The target is a plasmid stabilisation system protein from Shewanella, or possibly one domain of it, and the binder is a nanobody. The site spans one face of a helix, the loop that follows it, and nearby strands and loops, including the target's N-terminus. All structures and binding effects described here come from computation rather than measurement.

Target sequence: MNNALEILYTEAFKADVKIAINWKSKVIGLAEARDLIKGLLRDIDNQIRLFPESGSQIDFVPIGVHYSALLKGDYRAVYKIEQDSSGKMTIYLLMFCHQRMDYQTLMRQRHMMKIMNK

Starting nanobody, numbered sequentially rather than by an antibody scheme: QVQLVESGGGLVQAGGSLRLSCAASERISSSDVMGWFRQAPGKEREFVAAIRWGDGNTDYADSVKGRFTISRDNNKNTISLQMNSLKPEDTAVYYCAARRVVYVGGQYQLKSHWGQGTQVTVSS

Backbone model:
């Protein structure tokens, strides 16, 4: 991909990944959990770079903030697309969680905390 | 601005096959991506498959891997989606999409274009 797109992994996303690896390792072992989740992360990165709008669109009412989510294996990544005045698109990976979690409620809570933090 | 026209939708029995096509009205550049999305009633539009024009690199939604194949025809500016082993859950309106890289005002931008959709109905 050219200069038009950049993907940034937020600290919250990285922390989520570590937690996911830890929980999965209790079922299949640490090395296997790392390999599995690294593969999913590569697949997530590839799909976003291929087509940024390929994720499901999420609108958090009443805030009116738009996020995208995509599912790979048993896990979901939540991300935001921003485009600056120069036309550069930046993708912020915000959350990584198991598909059974209520990710919409959790994202709403994290978004509200971000707005209130100084 | 590119126009995208889908064809090949229809009614098919579960286990059957169907091939969708999408023609682009303009040349598709090597850095551009074309793909298929679908939307069932009451659900969000979901990704199905994509192909990068220049190198043929593909990606698929987990739900269709091994059953669907995306391909391109550079000479005709078309993509196709071969859909095998169809299930009732595949019933949806299928949209062709193009994500293009454009140079505007001295800057590279990504722009997405969407077709009008073609209905696929899988009966059991």

At the outset, the nanobody's Val33 and Ala50 rest on target Leu50, while its Phe37, Ala97 and Arg99 gather around target Phe51. Its Asp59 forms a salt bridge with target Lys72, and Leu110 in CDR3 lies against target Ala4, Leu5, Pro52 and Met89. Each mutant is compared with the working design, the best so far.

If you make Ser112Ala in CDR3, predicted binding stays about the same. Serine's hydrogen bond to target Glu53 gives way to alanine packing against target Phe51, and binder Asp59 picks up target Gln47. The trade appears even, and serine stays.

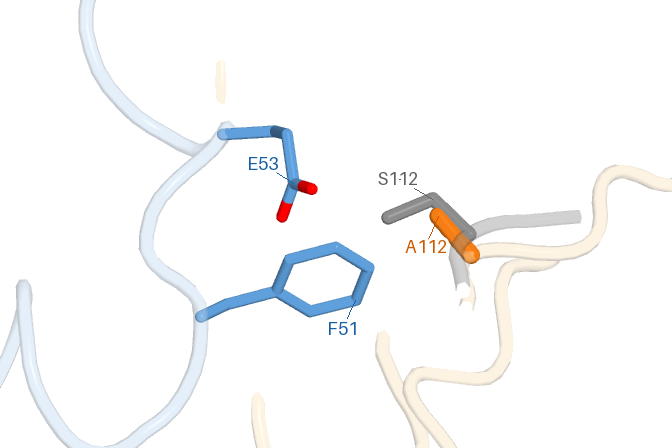
Ser112Ala beside target Phe51 and Glu53, with the old side chain gray, the new one orange and target residues blue. Here and below, any dashes link polar atoms that lie close in one sampled model; the discussion ignores those that don't recur across predictions.

Should the binder carry Val33Phe in CDR1 and Ala50Leu in CDR2, its predicted affinity falls. Both original residues touch target Leu50, and the mutant has no reliable pose. Two larger side chains may crowd that leucine, though neither can be blamed alone.

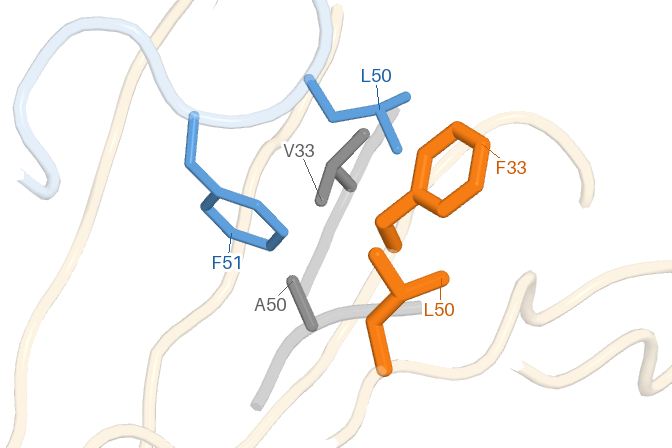
Val33Phe and Ala50Leu with target Leu50 and Phe51.

In the model, Ser112Pro renders the binder less sticky toward the target, and its placement becomes uncertain. Alanine showed that the hydroxyl is dispensable, so the likelier trouble is proline's constrained backbone or missing amide hydrogen.

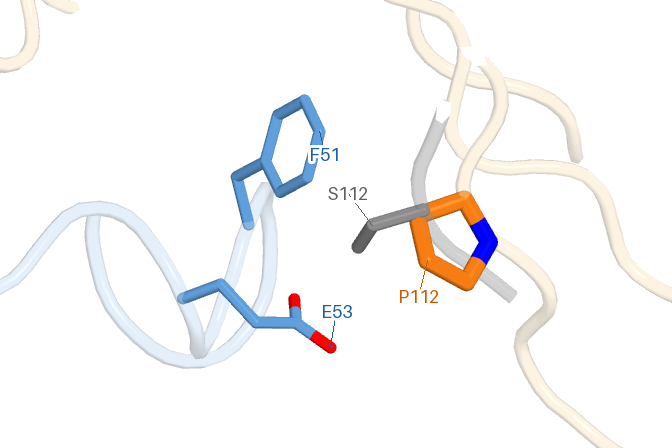
Ser112Pro with target Phe51 and Glu53.

According to the prediction, the Tyr108Pro mutant binds far better. Tyrosine lay against target Ala4, whereas proline meets target Ser86 in a shifted pose. Binder Glu44 reaches target Leu71, Phe47 reaches target Leu50, and the backbone of Ser112 bonds to target Glu53. Meanwhile, binder Val33, Gln107 and Leu110 let go of target Leu50, Ser86 and Pro52, respectively. Proline may stiffen CDR3 in a useful shape, although the shift obscures the cause. This becomes the working design.

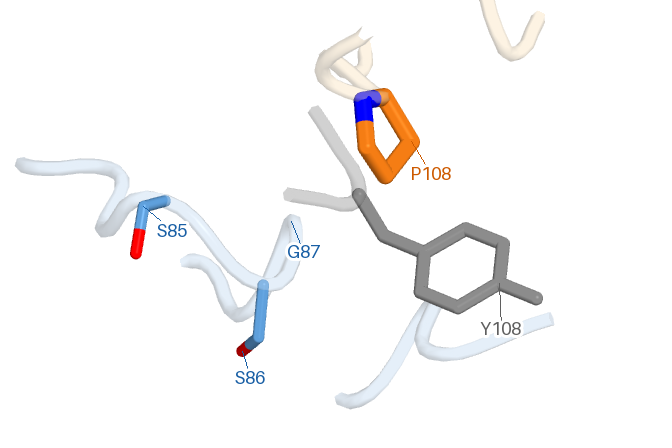
Tyr108Pro near target Ser85, Ser86 and Gly87, with the old binder laid onto the new pose.

Make Val33Ser, and computed binding goes up. Valine now packs against target Phe51; serine touches both Phe51 and Leu50 and hydrogen-bonds to the Leu50 backbone. The pose moves again, bringing binder Arg52 onto target Leu50 and costing Glu44 its contacts with target Leu71 and Arg76. A small hydroxyl side chain seems to suit a spot where exposed backbone borders a hydrophobic patch. The mutation is kept.

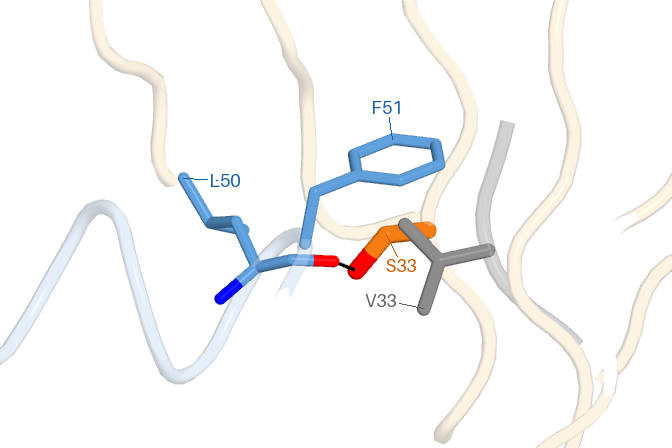
Val33Ser with target Leu50 and Phe51.

With Ser112Glu, the expected affinity drops sharply. Serine hydrogen-bonded to target Glu53. Glutamate bonds to that residue's backbone but also brings two negative charges together, and repulsion probably outweighs the contact. Binder Arg52 also leaves target Leu50.

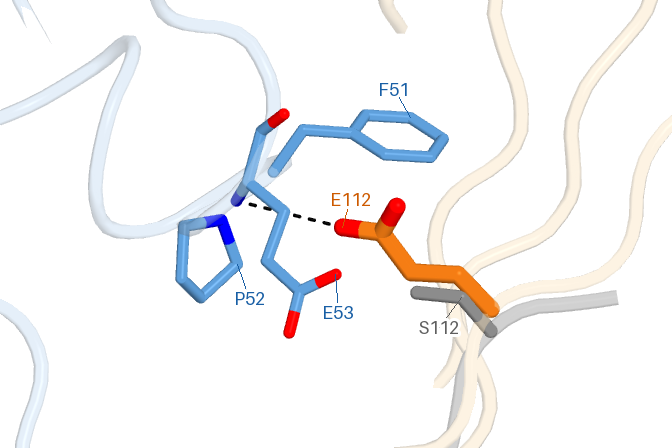
Ser112Glu with target Phe51, Pro52 and Glu53.

Leu110Phe makes the modelled binder less sticky. In the working design, leucine touches target Ala4, Leu5, Pro52 and Met89. Phenylalanine misses Pro52, and neighbouring Gln109 loses target Gly87. A flat ring apparently fits this hydrophobic patch less well than a branched chain.

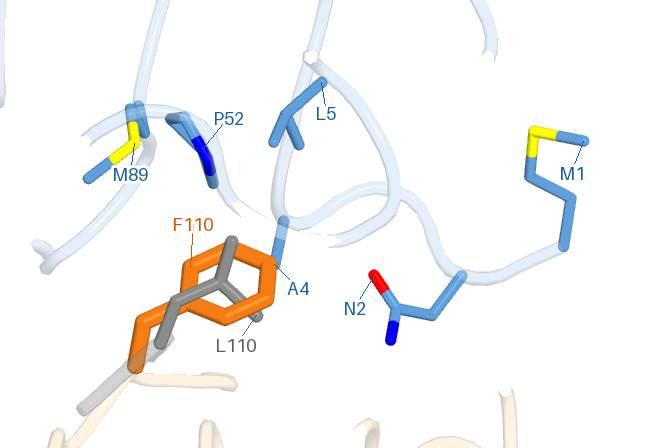
Leu110Phe among target Met1, Asn2, Ala4, Leu5, Pro52 and Met89.

The Ser33Lys mutant is predicted to bind far worse. Serine's close fit against target Leu50 and Phe51, with its hydrogen bond, is replaced by no dependable pose at all. A long, charged side chain is probably hard to accommodate there.

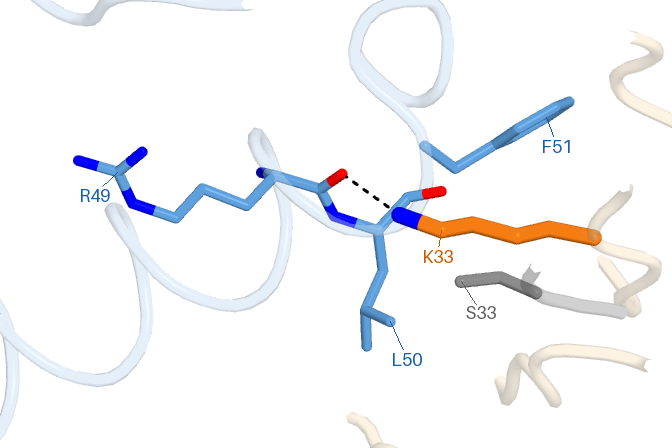
Ser33Lys with target Arg49, Leu50 and Phe51.

If you make Ser31Ile in CDR1, predicted binding goes down steeply. Serine only grazes target Met1, yet the mutant cannot be placed with confidence. So faint a contact does not explain the loss.

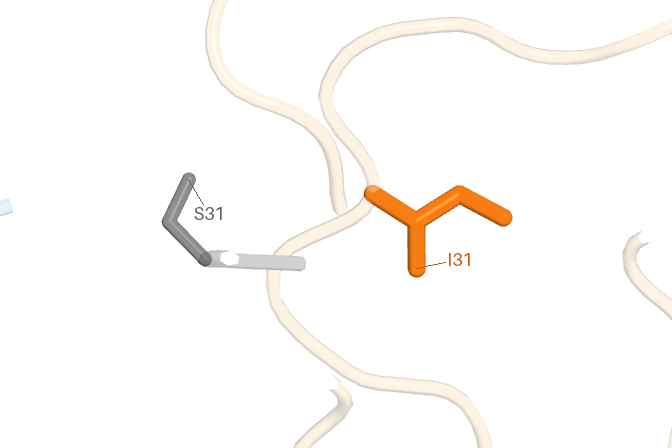
Ser31Ile laid onto the earlier design's pose, with no target residue near enough to draw.

Should CDR3 carry Val104Ile and Pro108Arg, computed affinity falls. Neither residue at 104 makes lasting contact with the target. Proline by now rests on target Asn3 and Ala4, whereas arginine merely brushes these and their surroundings, and binder Leu110 loses target Pro52. Removing proline is the likelier cause, but the pair does not isolate it.

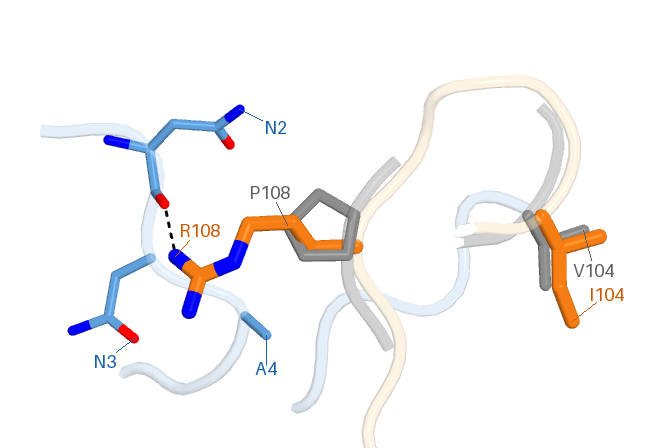
Pro108Arg and Val104Ile, with target Asn2, Asn3 and Ala4.

In the model, Leu110Tyr leaves the binder much less sticky. Like phenylalanine, tyrosine keeps target Ala4, Leu5 and Met89 but loses Pro52, and binder Gln109 parts from target Gly87. Binder Arg99 gains a salt bridge to target Glu53 while ceding its bond with the target's Arg49 backbone to binder Arg52. The ring again seems a poor fit, and a hydroxyl in hydrophobic surroundings may add to the cost.

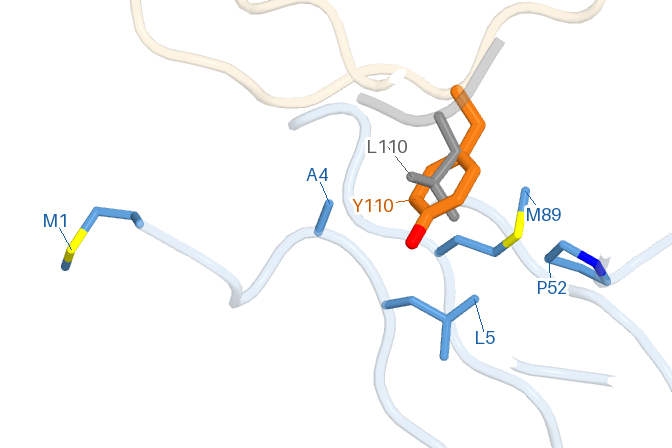
Leu110Tyr among target Met1, Ala4, Leu5, Pro52 and Met89.

According to the prediction, the mutant combining Ala50Gly and Gln109Thr binds better. Alanine packed against target Leu50 and Phe51, which glycine only skims. Glutamine bonded to the target's Ser86 backbone and lay on Gly87, while threonine touches that region lightly. Binder Arg52, Leu110 and Ser112 also lose contacts with target Leu50, Met89 and Glu53, respectively. These losses do not account for the gain, and neither mutation can take sole credit. Both enter the working design.

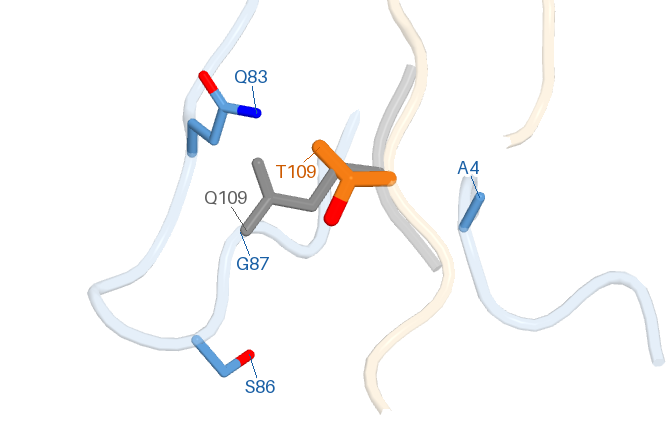
Gln109Thr with target Ala4, Gln83, Ser86 and Gly87.

Make Asp59Leu in CDR2, and predicted binding drops a long way. Aspartate touches target Gln47 and pairs with Lys72, despite lying near the like-charged Asp43. Leucine packs against target Gln47 and Leu50 but cannot form the salt bridge. Binder Asn57 and Thr58 lose their hydrogen bonds to target Asn46, and Tyr60 loses its bond to target Lys72, although Ser112 regains target Glu53. The aspartate seems to anchor this whole polar stretch.

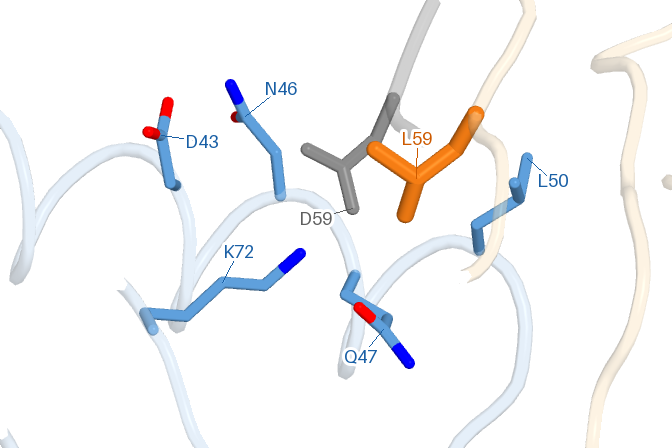
Asp59Leu with target Asp43, Asn46, Gln47, Leu50 and Lys72.

With Gly35Glu in CDR1, the expected affinity falls heavily. Glycine lies just within reach of target Phe51, and the mutant yields no trustworthy pose. Glutamate would plausibly force bulk and charge into the space that ring occupies.

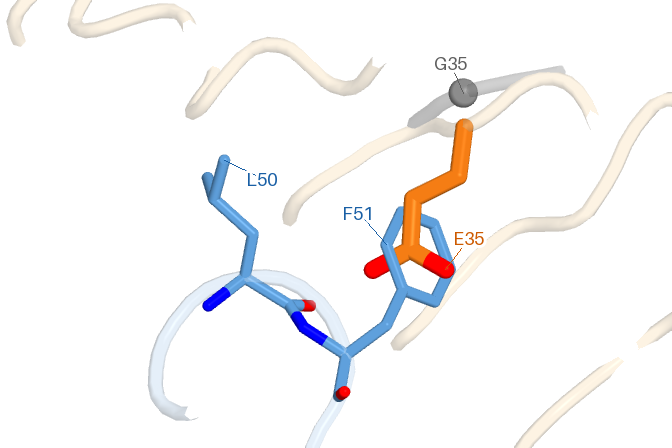
Gly35Glu laid onto the earlier design's pose, with target Leu50 and Phe51.

Ile51Thr in CDR2 renders the modelled binder about as sticky as before. Both residues make only glancing contact with target Leu50, so the interface probably changes little. Isoleucine stays.

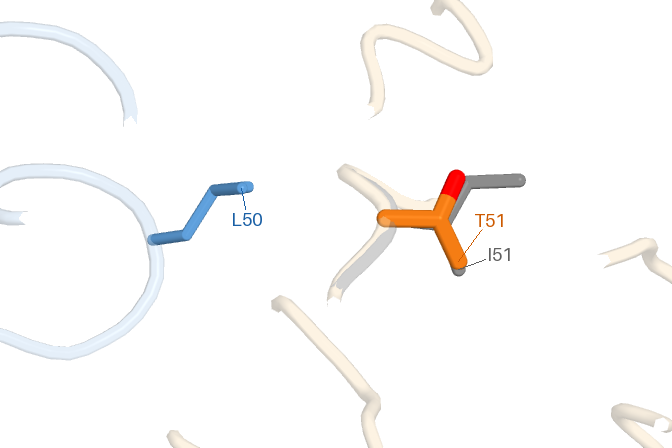
Ile51Thr with target Leu50.

The best design overall carries Val33Ser, Ala50Gly, Tyr108Pro and Gln109Thr. It is predicted to bind far better than the starting nanobody, with a confidently modelled interface.

Final sequence: QVQLVESGGGLVQAGGSLRLSCAASERISSSDSMGWFRQAPGKEREFVAGIRWGDGNTDYADSVKGRFTISRDNNKNTISLQMNSLKPEDTAVYYCAARRVVYVGGQPTLKSHWGQGTQVTVSS

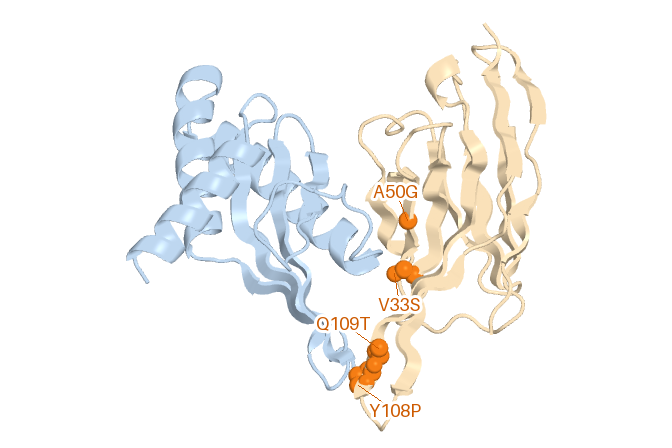
The final complex, with the target pale blue, the binder pale orange and side chains that differ from the start as orange spheres.

The predictions favor a binder that surrounds target Leu50 and Phe51 without crowding them. Binder Phe37, Phe47, Ala97 and Arg99 supply packing, Ser33 adds a hydrogen bond to the target backbone, and positions 35 and 50 stay small. Beside this core, they favor an acidic residue at 59 for target Lys72, flanked by the hydrogen bonds of binder residues 57, 58 and 60. In CDR3, they favor proline at 108 against the target's N-terminus and leucine at 110 against target Ala4, Leu5 and Pro52, with threonine at 109 supported only alongside Gly50. The changes to avoid are long charged side chains at 33 or 35, aromatic rings at 110, isoleucine at 31, leucine at 59, and proline or glutamate at 112, where small serine or alanine serves about equally well.